Client: The target is the bacterial tRNA threonylcarbamoyladenosine biosynthesis protein TsaE: MRGPGSPGREGGEEGQGVRGLGPRDVVPECRRGGEAVILSEGDLILWGERIGGEVERPVFLGLRGQLGAGKSVLARAIARGAGVEGTMPSPTFNLLFRYEGRDGQEVVHMDLYRLRDPEELWELGWEELGHGPELVLVEWPERAGDHLPEDRWDIHLTLPDPGSAFRRVQVHRSGAPPHLPGFPVQLESS

The starting design is an 83-residue minibinder: MSRLAFFIVITVKNPGAAPEIVVEVYEAKAEEYEEEGMSDEDLRRFIRQIKEAFEEGEFKDAEEAQELFEEKFEEFEEEIAEE

In silico complex, binder last:
Amino acid sequence: MRGPGSPGREGGEEGQGVRGLGPRDVVPECRRGGEAVILSEGDLILWGERIGGEVERPVFLGLRGQLGAGKSVLARAIARGAGVEGTMPSPTFNLLFRYEGRDGQEVVHMDLYRLRDPEELWELGWEELGHGPELVLVEWPERAGDHLPEDRWDIHLTLPDPGSAFRRVQVHRSGAPPHLPGFPVQLESS
Amino acid sequence: MSRLAFFIVITVKNPGAAPEIVVEVYEAKAEEYEEEGMSDEDLRRFIRQIKEAFEEGEFKDAEEAQELFEEKFEEFEEEIAEE
Repeated sequence: MRGPGSPGREGGEEGQGVRGLGPRDVVPECRRGGEAVILSEGDLILWGERIGGEVERPVFLGLRGQLGAGKSVLARAIARGAGVEGTMPSPTFNLLFRYEGRDGQEVVHMDLYRLRDPEELWELGWEELGHGPELVLVEWPERAGDHLPEDRWDIHLTLPDPGSAFRRVQVHRSGAPPHLPGFPVQLESS
Repeated sequence: MSRLAFFIVITVKNPGAAPEIVVEVYEAKAEEYEEEGMSDEDLRRFIRQIKEAFEEGEFKDAEEAQELFEEKFEEFEEEIAEE
């Protein structure tokens, strides 16, 4: 893992929504961080599939949020966008799942929920495993403390209300990761 | 709970209707295994046991491989709990 370079500032604008565009007529790419939106579960899945299909590698995506906020839904959507089929459980700590996707592209999936001490990652060669030209998905990345890669996105999912079918999605950039695709908007259908 | 000094990498090839599951045990550094009451010998024994279990097992998906790991890890923790 490289040390910090010239880290960017915290994200800029937050909470700006985009109305009624078609699936391909979404907001511009997520570049600076701080972009936020409220998505239905279907639109979260669509956005995840776009990420998996479009984002350049290598890329590290931390998925943050409380239990039930949609981290695993998003992780599976991203993996499907990269061409992964079949079931994808949320891994336990000592398991790292590596999935073969489209065109030999790989998706790595880890869940750090049960990580007790971030220093455990150093002794396990963490930086070597998440280092390659892969799409790396880590749920509960905050458990890694300072061991997170310098270049990454953190995607934060929250529920606007308890039991909501919608997710508030906010992205935060560290360093210089590849840009994320813009958020989709739900097509007018009601 | 003992500190762990290894990863198990579960690779799913040709996902979909006929996936192939390949399991590899990745050890970070052998000489750094003795932590939190687990001897280097205990950890090496566990790694050997888990490798044998995965070599003998057949898995239809990633979830089954994860379940085997969890079962074996729980058994190992019980073996080393001597107090």

Where do they meet?

Consultant: The binder's first strand pairs with the target's N94 to E100 through backbone hydrogen bonds. Its second helix covers the target's P89 to T92 loop, L95 and F97, while its second strand approaches the target helix around E123. Every structure and every effect on binding here is computed, not measured. Each step is compared with the baseline, the best design so far, and swaps are always in the binder.

Client: Take I10E/A28S. I10 rests on target L95 and F97, with backbone bonds to L96 and R98, and A28 touches target E123.

Consultant: Predicted binding is far weaker, and no reliable complex emerges. Burying a charge against leucine and phenylalanine is a plausible cause, though the two swaps cannot be separated.

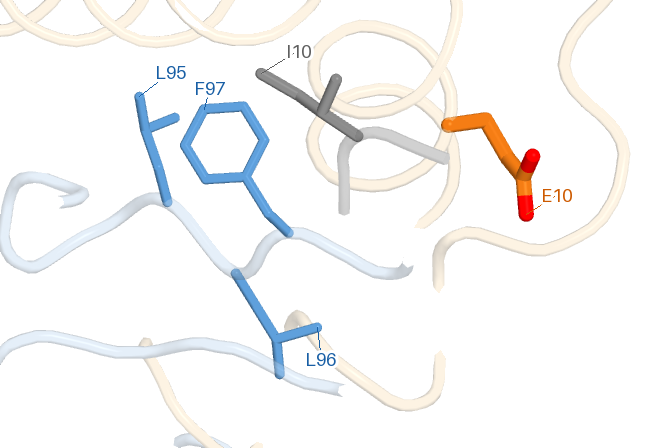
I10E, overlaid on the baseline's pose, with the old side chain in gray, the new in orange, and target L95, L96 and F97 in blue. Dashes in these pictures mark polar contacts in a single prediction; the text goes by what most predictions agree on, which may be fewer bonds.

Client: What about L4V? L4 lies against target N94.

Consultant: It is predicted to be tolerated, but the baseline stays. Valine still reaches N94, so leucine's extra length seems unnecessary.

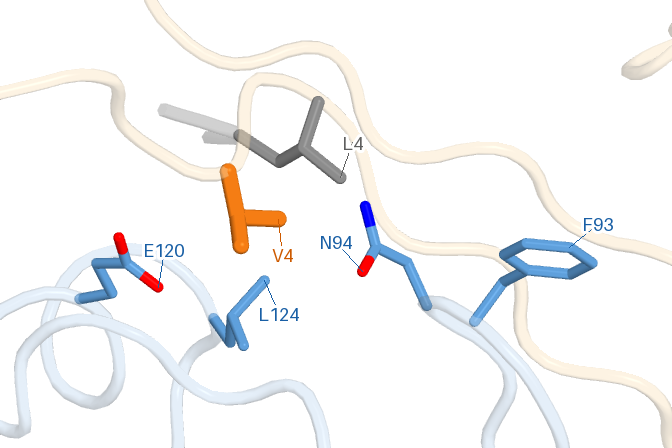
L4V with target F93, N94, E120 and L124.

Client: And A28I, at that contact with target E123?

Consultant: Predicted binding is about the same, so it is not adopted. Isoleucine also touches E123; a larger hydrocarbon probably has little to gain from a glutamate.

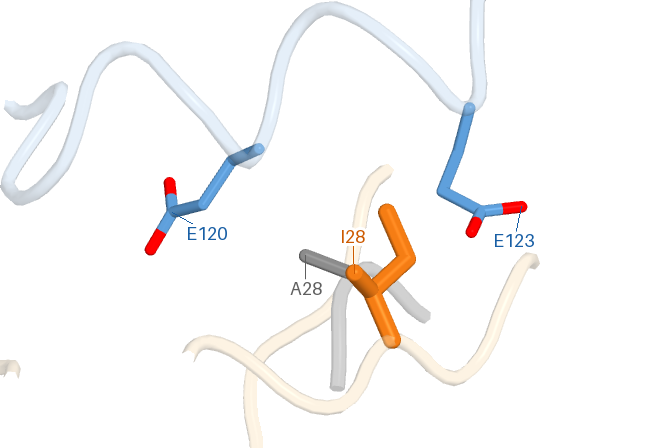
A28I, with the old binder overlaid on the new pose, near target E120 and E123.

Client: Consider F7A/V12L. F7 contacts target N94, M110 and L124. V12 touches target Y99 and makes backbone bonds to R98 and E100.

Consultant: The pair is predicted to be severely damaging, leaving no dependable pose. Alanine may vacate a hydrophobic patch, or leucine may disturb the strand pairing, as it favors strands less than valine does.

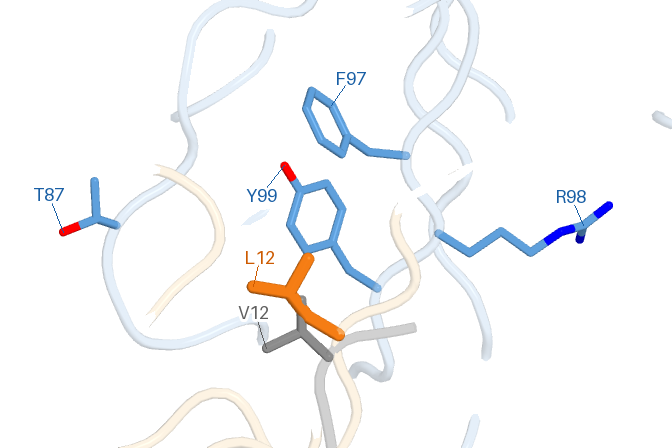
V12L with target T87, F97, R98 and Y99.

Client: How does Y26V/A62F fare? Y26 grazes target L124, and A62 sits against target P89 and F97.

Consultant: Predicted binding is much weaker, with the binder's placement uncertain. A ring may not fit where alanine did, but the loss of tyrosine could also matter.

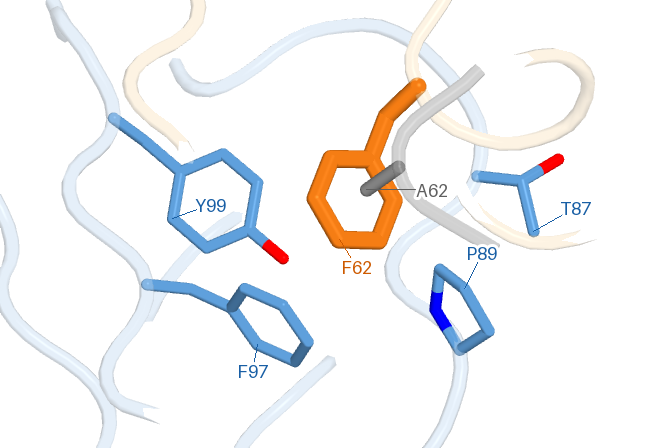
A62F with target T87, P89, F97 and Y99.

Client: F6 hydrogen-bonds to target N94 through its backbone. What does F6M do?

Consultant: It leaves predicted binding essentially unchanged and is set aside. Methionine keeps the bond, which does not use the side chain.

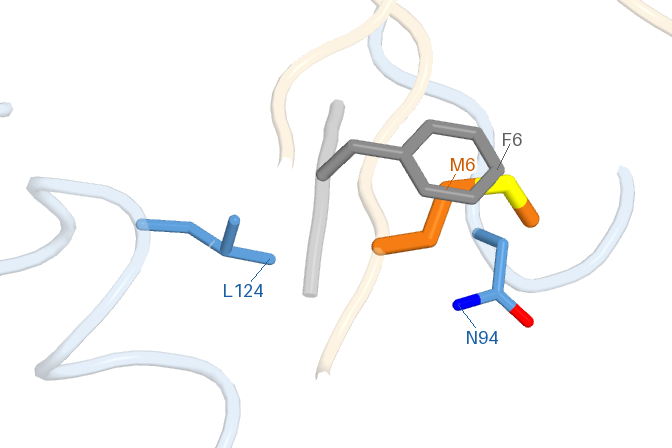
F6M with target N94 and L124.

Client: Take E36Y/E63V. E36 forms a salt bridge with target R116, and E63 brushes target P89.

Consultant: Together they are predicted to be tolerated, without replacing the baseline. Tyrosine finds no lasting partner, while valine settles against target T87 and P89. Either both swaps matter little, or the new packing offsets the lost bridge.

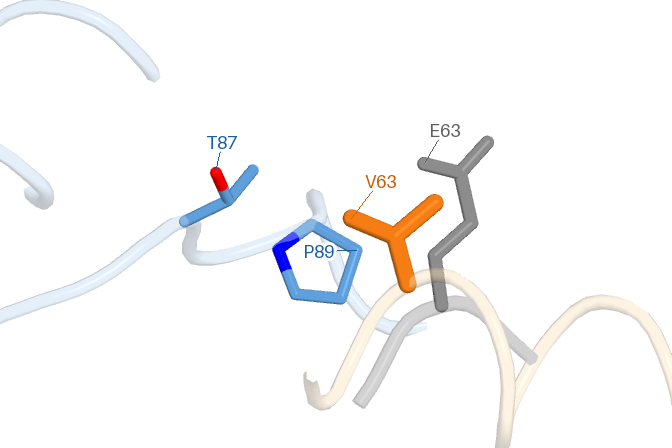
E63V with target T87 and P89.

Client: And E63F alone, at that light contact with target P89?

Consultant: Predicted binding hardly moves, so E63 remains. The ring only skims target T87 and P89, apparently burying little surface.

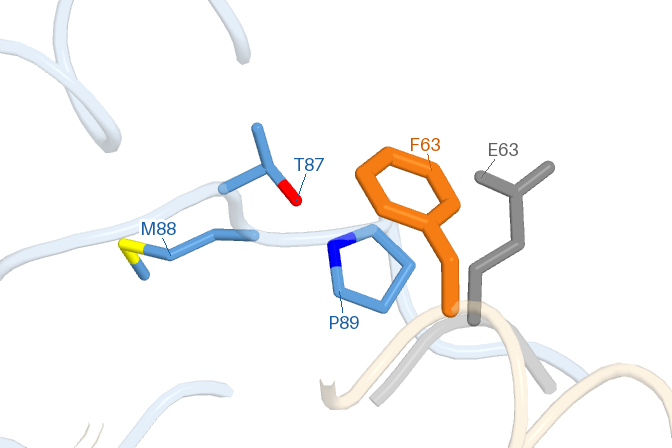
E63F with target T87, M88 and P89.

Client: What about F7W, where phenylalanine meets target N94, M110 and L124?

Consultant: Predicted binding is stronger, and this becomes the baseline. Tryptophan keeps those contacts and adds target L95 and L121, while binder A5 now touches target E120. The larger ring system likely fills this mostly hydrophobic patch more completely.

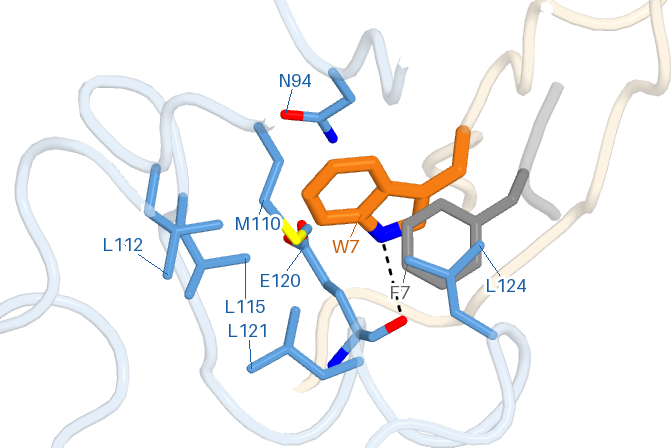
F7W with target N94, M110, L112, L115, E120, L121 and L124.

Client: In this baseline, F69 lies on target F93 and L95. What happens with F69E?

Consultant: It is predicted to be damaging and is dropped. Glutamate makes only glancing contact with target T92, F93 and L95, and binder Q66 loses target P91. A charged group is probably a poor cover for this nonpolar surface.

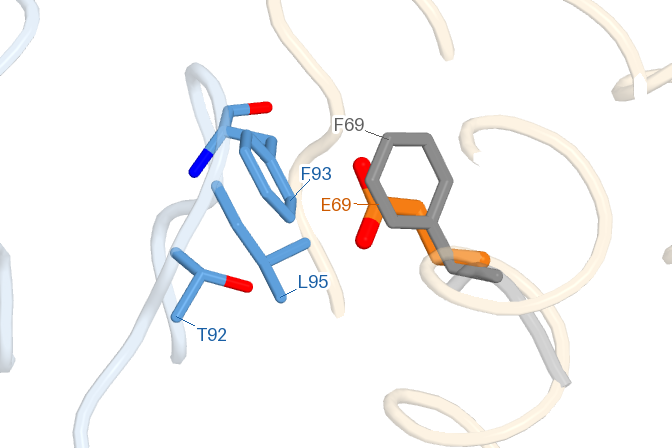
F69E with target T92, F93 and L95.

Client: Q66 touches target P89, P91, T92, L95 and F97, and hydrogen-bonds to the backbone of S90 and T92. What of Q66F?

Consultant: Predicted binding is weaker, so glutamine stays. The ring retains P89, L95 and F97 but loses the other contacts and both hydrogen bonds. The target loop's backbone seems to need a polar partner, even amid hydrophobic neighbors.

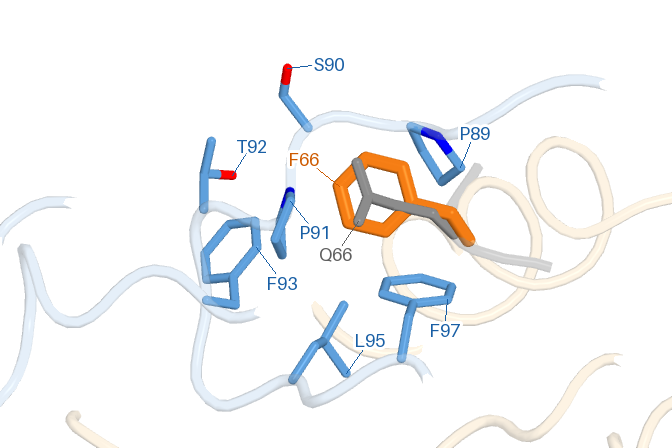
Q66F with target P89, S90, P91, T92, F93, L95 and F97.

Client: E35, in a binder loop, has no consistent contact with the target. How about E35F?

Consultant: This swap is predicted to be advantageous and joins the baseline. The new ring meets target F93, plausibly shielding an aromatic surface that glutamate left unused.

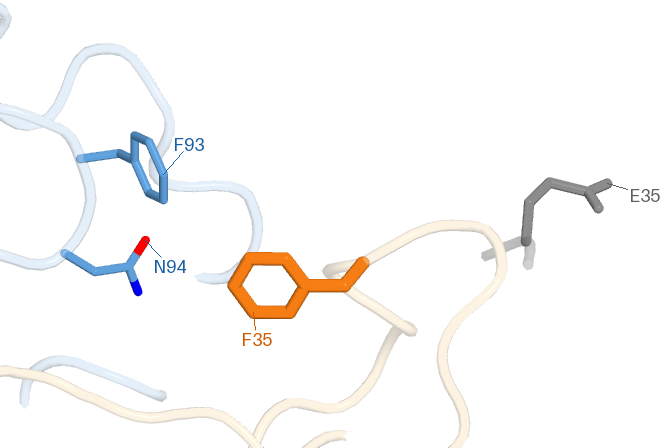
E35F, with the old binder overlaid on the new pose, near target F93 and N94.

Client: And K13R? K13 only just reaches target E100.

Consultant: Predicted binding is much the same, and lysine stays. Arginine's contact is equally faint, and binder P15 loses touch with E100. The opposite charges seem too loosely engaged to matter.

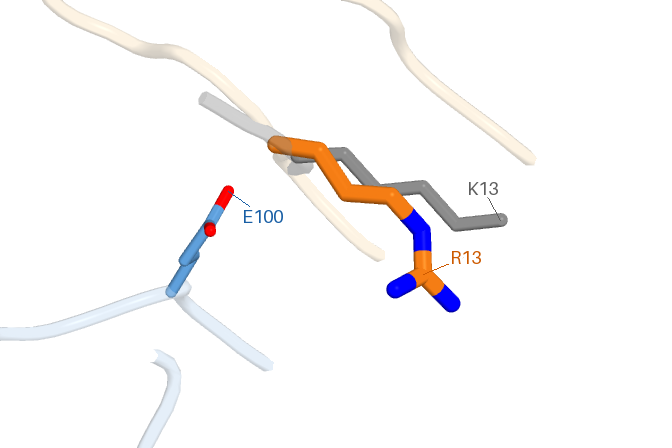
K13R with target E100.

Client: F69 now contacts target T92, F93 and L95. What does F69L do?

Consultant: It makes predicted binding weaker and is discarded. Leucine keeps only L95. Binder E32 gains a salt bridge to target R116, and binder E34 a hydrogen bond to target N94, without making up the difference. Taken with F69E, this suggests the position needs a ring's breadth as well as hydrophobicity.

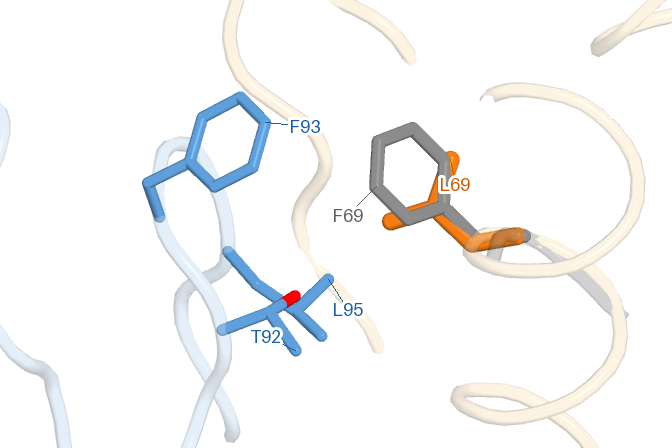
F69L with target T92, F93 and L95.

Client: Consider A5S/F69Y. A5 touches target E120, and F69 spans target T92, F93 and L95.

Consultant: Predicted binding is stronger, and both enter the baseline. Serine hydrogen-bonds to target N94 and E120. Tyrosine keeps the ring's contacts and adds a hydrogen bond to the backbone of target F93. Binder E70 also bonds to target T92 and binder W7 reaches target L115, though a few other contacts fade. The added hydroxyls likely help, but neither swap can be credited alone.

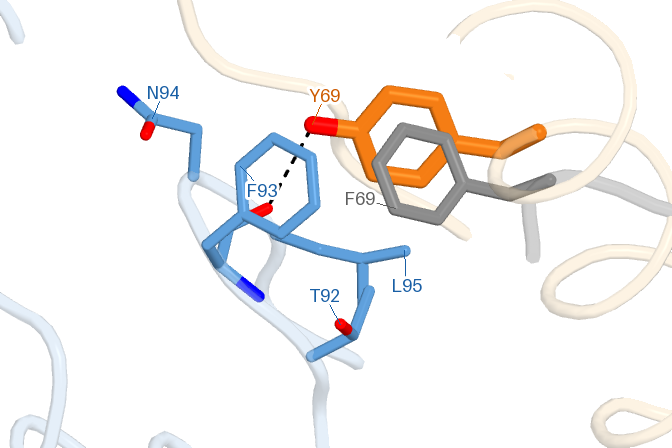
F69Y with target T92, F93, N94 and L95.

Client: What about K13R on this baseline, with K13 still grazing target E100?

Consultant: It is predicted to be tolerated, with no gain to carry forward. Arginine again only skims E100, suggesting a peripheral position.

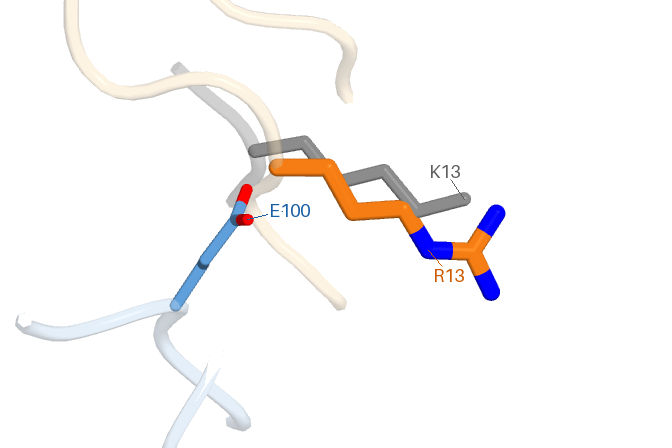
K13R with target E100.

Client: And E31F? E31 bonds to target D117 through its backbone and lies against target E119, a like charge.

Consultant: Predicted binding stays about level, so the baseline holds. Phenylalanine keeps the backbone bond and touches D117 and E119, while binder W7 loses some packing against target L115 and E120. Relief from repulsion may be offset by placing a nonpolar ring among acids.

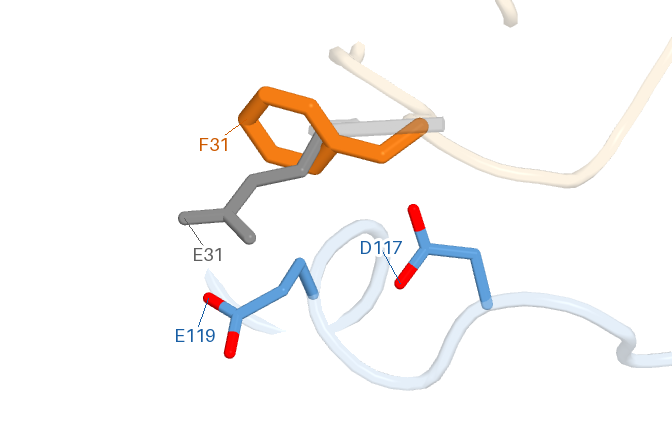
E31F with target D117 and E119.

Client: Which design is best overall?

Consultant: The one carrying A5S/F7W/E35F/F69Y. Its predicted binding is far stronger than the start's, with a confidently modelled interface. Its sequence is: MSRLSFWIVITVKNPGAAPEIVVEVYEAKAEEYEFEGMSDEDLRRFIRQIKEAFEEGEFKDAEEAQELYEEKFEEFEEEIAEE

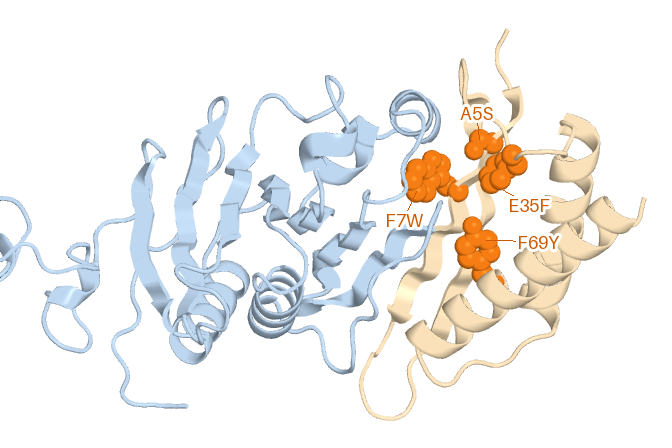
The whole final complex, with the target in pale blue, the binder in pale orange, and side chains that differ from the start as orange spheres.

Client: What does this target want from a binder?

Consultant: The predictions favor a strand paired with target N94 to E100, with binder I8, I10 and V12 supplying backbone bonds and nonpolar packing. Binder position 7 does best with tryptophan against target M110, L121 and L124. On the binder's helix, 66 suits glutamine, which bonds to the target loop's backbone, and 69 suits an aromatic ring over target F93 and L95. Tyrosine there and serine at 5 are favored as a pair. Phenylalanine at 35 is favored too, although its contact with target F93 is not evident in the final model, where binder F73 touches that residue.

The predictions argue against glutamate or leucine at 69 and phenylalanine at 66. Charge at 10, alanine at 7, leucine at 12, valine at 26 and bulk at 62 also warrant caution, though each appears only in a paired swap. The single swaps at binder positions 4, 6, 13, 28, 31 and 63 make little predicted difference.